# Mutations in a minibinder against a flavoprotein-like C-terminal domain

The target was a fumarate reductase/succinate dehydrogenase flavoprotein-like C-terminal domain-containing protein from a Deltaproteobacteria bacterium: MLQQRLQKIMDEYVGGVGTWYMTSKYMLEEGFYYLGLLKEDSYHMCAENLHELLRAWENFHRILAGEAHARHIHFREETRYPGYYYRGDFLAIDDENWKCFVNSTYDKETGEWNVFKREYHQLIP

The starting design was a 92-residue minibinder: GPITPEELQELIAELQEMVADAEEALANAQSEREAFFAQDDLDRRSRYLEIAQANLPRAEAGDFTPFDLIEEFLDDLLENMEFSDEYLPYFH

The site spanned a group of target helices and the strands beside them. The binder's three helices covered a largely hydrophobic surface that included target Leu50, Leu53, Leu54 and Trp57, with target Lys108 nearby. The binder's C-terminal loop ran along the target strand from Phe101 to Thr105, pairing with its backbone. All structures and binding effects described here, however plausible, were computed rather than measured.

## 1. E82V

E82V was predicted to bring a gain in affinity over the starting design. In the binder's loop, Glu82 had hydrogen-bonded to target Asn103 and lain against Thr105 and Phe116. Valine gave up the hydrogen bond and Phe116, stayed against Asn103 and Thr105, and reached target Ile124. A compact, uncharged side chain may suit this strand surface better than a carboxylate, which is costly to take out of water. The mutation was carried forward.

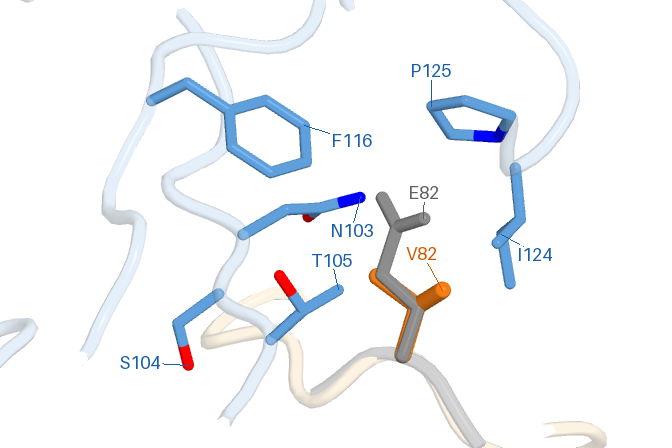
E82V beside target Asn103, Thr105, Phe116 and Ile124, with the old side chain in gray, the new one in orange and target residues in blue. Only one of the repeated predictions is pictured each time, with dashes for its possible hydrogen bonds; the text counts only contacts that most of the models share.

## 2. D75A

D75A was a predicted regression from the best design so far. Asp75, on the binder's third helix, had formed a salt bridge with target Lys108, whereas alanine made no lasting contact with the target. Losing the charge pair was the likely cause, and Asp75 was retained.

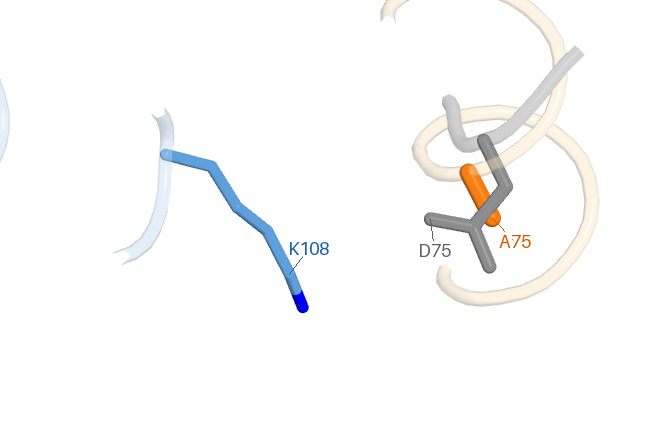
D75A beside target Lys108.

## 3. D75G

With D75G, the modelled association with the target deteriorated sharply. The salt bridge to target Lys108 was again lost, and new contacts elsewhere, such as binder Leu15 with target Leu54, did not compensate. Glycine probably fared worse than alanine because its flexibility also destabilizes a helix. The variant was discarded.

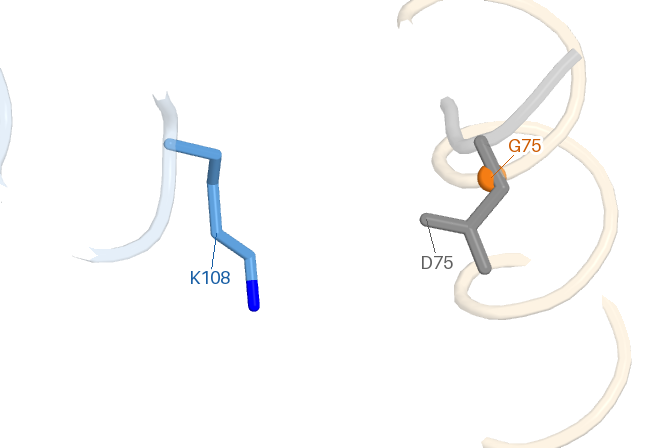
D75G beside target Lys108.

## 4. F73H

The interface after F73H was predicted to be less stable. Histidine on the third helix still lay against target Trp57, as phenylalanine had, but binder Ile70 and Leu74 lost contact with that residue and binder Tyr48 lost its hydrogen bond to it. Binder Asp41 also came close to the like-charged target Glu58. The smaller, more polar ring appeared to loosen the hydrophobic cluster, and it was not adopted.

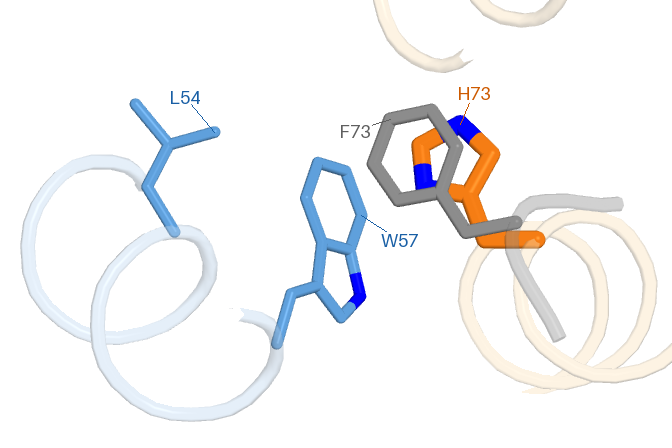
F73H beside target Leu54 and Trp57.

## 5. S84Q

The S84Q variant was predicted to bind much less strongly. Ser84, in the binder's loop, had hydrogen-bonded to target Asn103, while glutamine only rested against it. Binder Val82 also lost target Thr105, and binder Phe83 lost target Leu64, suggesting that the longer side chain displaced its neighbors. Serine was kept.

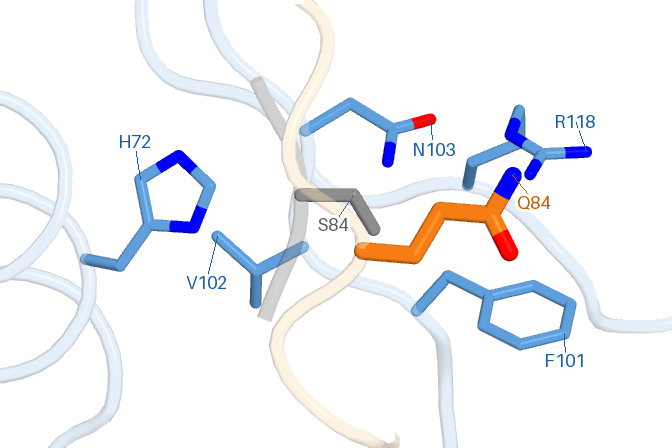
S84Q beside target His72, Val102, Asn103 and Arg118.

## 6. F73W

F73W amounted to a predicted improvement. Binder Phe73 had contacted only target Trp57, whereas tryptophan spanned both Trp57 and Leu54. Binder Leu15 also came against target Leu54. The larger ring plausibly covered more of the hydrophobic patch in this design, and Trp73 was carried forward with Val82.

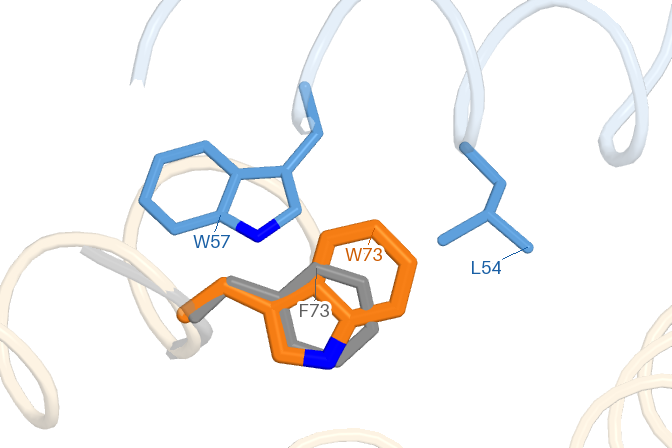
F73W beside target Leu54 and Trp57.

## 7. W73A and E86F

Together, W73A and E86F gave a predicted loss in affinity. Binder Ala73 lost target Leu54 and only grazed Trp57. In the loop, Glu86 had lain against target Phe101 and formed a salt bridge with Arg118, but phenylalanine found no stable partner. Either the lost aromatic packing or the lost charge pair could have been responsible, and neither mutation was kept.

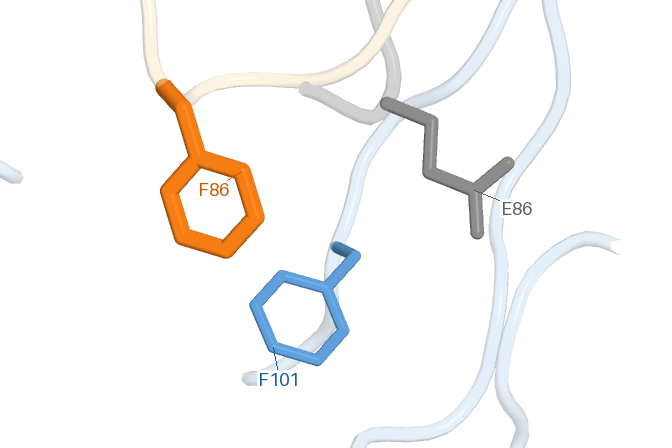
E86F beside target Phe101, with the old binder superimposed on the new pose.

## 8. S84P

S84P registered as a computed regression from the best design so far. Proline removed the hydrogen bond to target Asn103 and made only glancing contact with it and Val102. Binder Glu86 also slipped off target Phe101. Proline lacks a hydroxyl and restricts the backbone, and either property could hinder a loop lying along a strand. Ser84 remained.

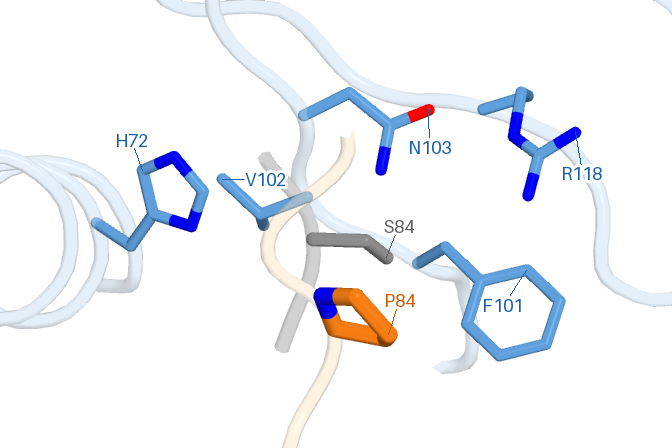
S84P beside target Phe101, Val102 and Asn103.

## 9. E14W and M81Y

With E14W and M81Y, the modelled association improved. On the binder's first helix, Glu14 had touched and hydrogen-bonded to target His51. Tryptophan lay against both His51 and Leu54, while binder Leu11 and Leu15 lost contact with the latter. Binder Tyr48 gained contacts with target Leu54 and Glu58, as did binder Leu69 with target Leu53.

In the binder's loop, Met81 had brushed target Thr105, and the tyrosine replacing it had no persistent target contact. Aromatic cover of target Leu54 offered one explanation for the gain, but the effects of the mutations could not be separated. Both were carried forward.

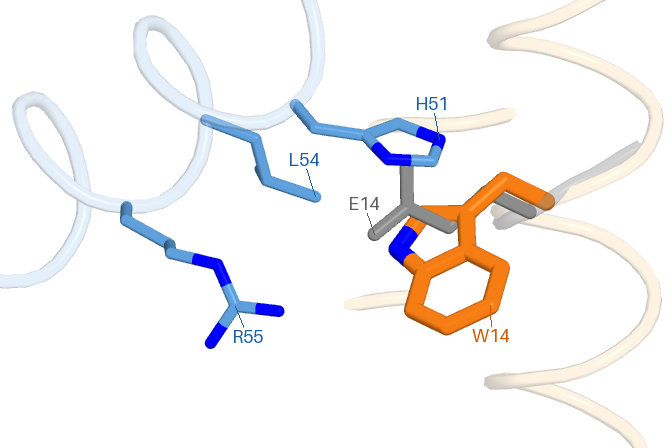
E14W beside target His51, Leu54 and Arg55.

## 10. D85V

The interface after D85V was predicted to be far less stable. Asp85, in the binder's loop, had formed a salt bridge with target Arg76 and hydrogen-bonded to the backbone of Val102 through both its side chain and its own backbone. Valine lost all of this and touched only the target's Tyr81. The aspartate probably anchored the loop in a way that a nonpolar group could not, and it was retained.

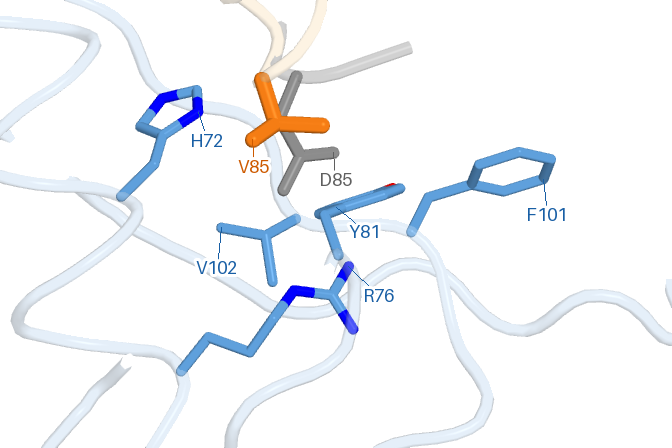
D85V beside target Arg76, Tyr81 and Val102.

## 11. Y81L

The Y81L variant was expected to bind less strongly. The binder's Tyr81 had held no consistent contact with the target, and leucine only skimmed target His61 and Thr105, so the local contacts did not explain the result. The effect may have been indirect, since binder Pro66 and Leu69 lost target Leu53 and binder Phe67 lost target Tyr43. Tyrosine was kept.

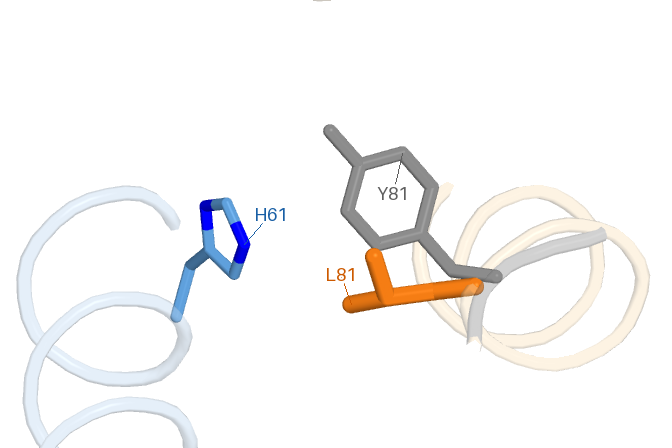
Y81L beside target His61.

## 12. L74I

L74I was a predicted setback. Leu74, on the binder's third helix, had nestled against target Trp57, Phe60 and Lys108. Isoleucine kept these and added Tyr43, leaving the decline unexplained by contacts. Its branch next to the backbone may have suited the helix less well. Leu74 stayed.

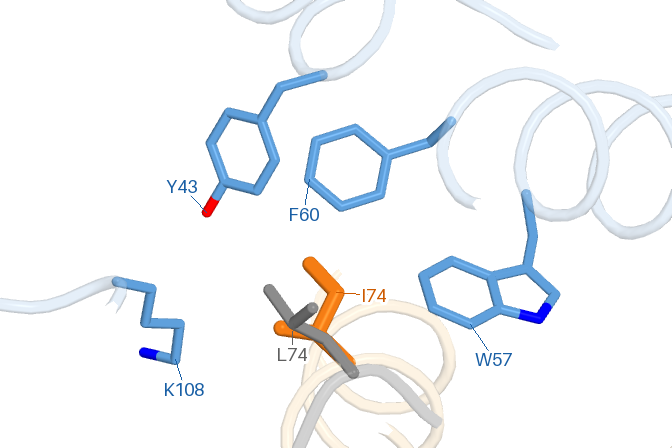
L74I beside target Tyr43, Trp57, Phe60 and Lys108.

## 13. W73F

The reversion W73F made no real difference to predicted affinity. Phenylalanine now reached target Leu54 as well as Trp57, which it had not done before variant 6. Binder Tyr48 gained a hydrogen bond to target Glu58, while the third helix lost some packing on target Leu53 and Phe60. Tryptophan's earlier advantage therefore seemed to depend on the rest of the binder. The best design so far kept Trp73.

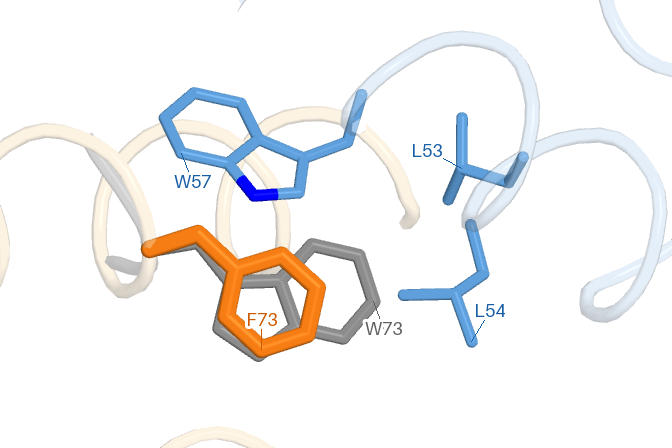
W73F beside target Leu53, Leu54 and Trp57.

## 14. S84D

S84D was computed to fall behind the best design so far. Aspartate exchanged the hydrogen bond to target Asn103 for a salt bridge with Arg118, which already paired with binder Glu86. Farther away, binder Tyr48 switched its hydrogen bond from target Trp57 to His61. Every replacement tried for Ser84 lost the bond to target Asn103, suggesting that a small hydroxyl fitted best, and serine was kept.

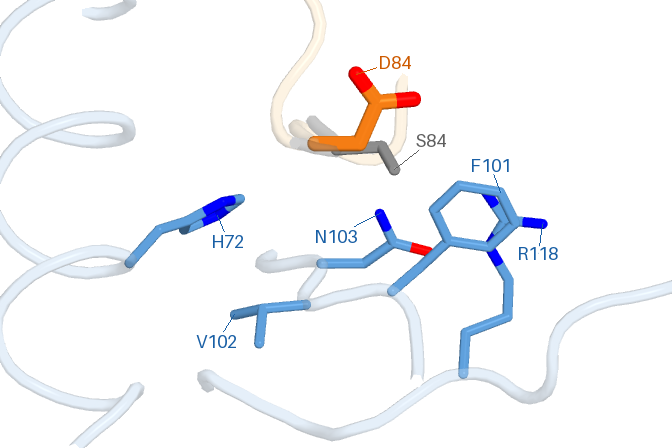
S84D beside target Phe101, Asn103 and Arg118.

## 15. F67L

With F67L, the modelled association seemed to hold. Phe67, early in the binder's third helix, had rested against target Tyr43, which leucine scarcely reached. That aromatic contact apparently contributed little. With no gain from the change, Phe67 remained.

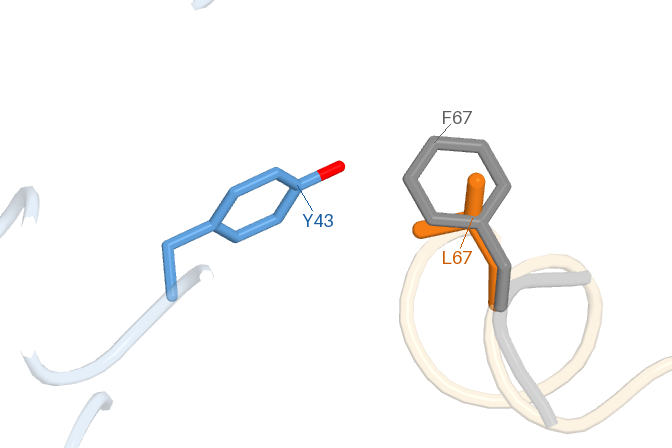
F67L beside target Tyr43.

## 16. Y48V and D85K

The interface after Y48V and D85K was predicted to be much less stable. Tyr48, on the binder's second helix, had contacted target Leu54, Trp57 and Glu58 and hydrogen-bonded to Trp57, whereas valine hardly reached this surface. Binder Lys85 lost the aspartate's bonds to target Arg76 and Val102 and only grazed His72.

Binder Glu86 paired with target Arg76 instead, suggesting that the charge reversal had shifted the loop. Given the result for D85V, losing Asp85 could have explained much of the decline, but the separate cost of Y48V was unknown. Both mutations were discarded.

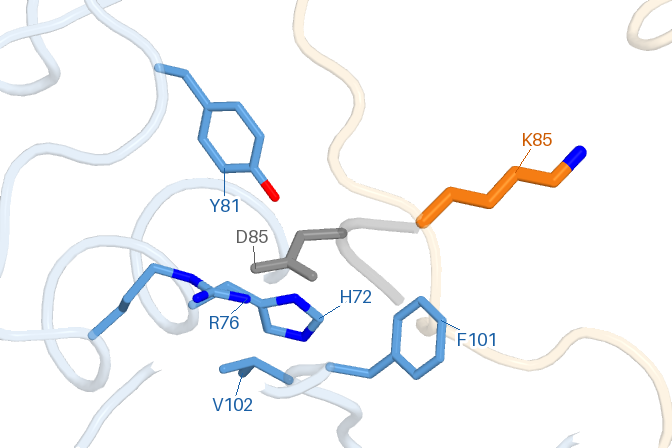
D85K beside target His72, Arg76 and Val102.

## 17. V82A and E86Q

V82A with E86Q was, in sum, a neutral change in predicted binding. Alanine kept only light contact with target Asn103, Ser104 and Thr105. Binder Gln86 stayed against target Phe101 and replaced the salt bridge to Arg118 with a hydrogen bond. Unless the two mutations offset each other, neither valine's packing nor the charge of Glu86 was essential, and E82V may have helped mainly by removing glutamate. Neither mutation was adopted.

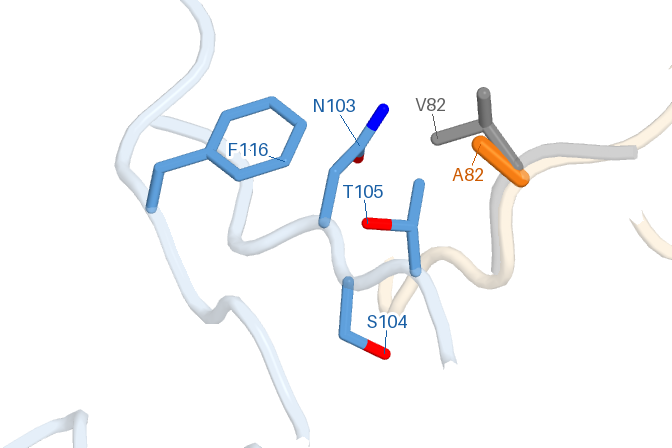
V82A beside target Asn103, Ser104, Thr105 and Phe116.

## The final design

The best design overall was variant 9, which carried E14W, F73W, M81Y and E82V: GPITPEELQELIAWLQEMVADAEEALANAQSEREAFFAQDDLDRRSRYLEIAQANLPRAEAGDFTPFDLIEEWLDDLLENYVFSDEYLPYFH

It was predicted to be far better than the starting design, and its interface was modelled with confidence.

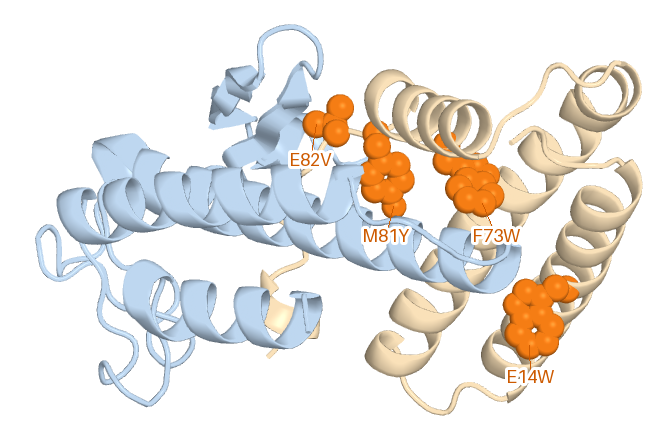
The final complex, with the target in pale blue, the binder in pale orange and side chains that differ from the start as orange spheres.

## What the target wants from a binder

On the target's helices, the predictions favored large hydrophobic side chains around Leu54 and Trp57. Binder position 73 did best with tryptophan or, in the final background, phenylalanine, and position 74 preferred leucine to isoleucine. Binder Tyr48 and Trp14 also covered this patch, although neither was tested alone. Beside it, binder Asp75 was favored opposite target Lys108.

Along the target strand, the predictions favored short polar side chains: binder Ser84 to hydrogen-bond with target Asn103, and binder Asp85 to engage target Arg76 and the Val102 backbone. Binder Phe83 lay among target Leu64, Ala65, Ala68 and Trp113, but was never varied. Elsewhere in the binder's loop, position 82 appeared to suit a small uncharged residue, position 86 accepted glutamate or glutamine facing target Arg118, and position 81 preferred tyrosine to leucine for unclear reasons.

The predictions argued against a small or polar residue at binder position 73, against removing the acid at 75, especially with glycine, and against replacing Ser84 or Asp85, even where the replacement made a new contact.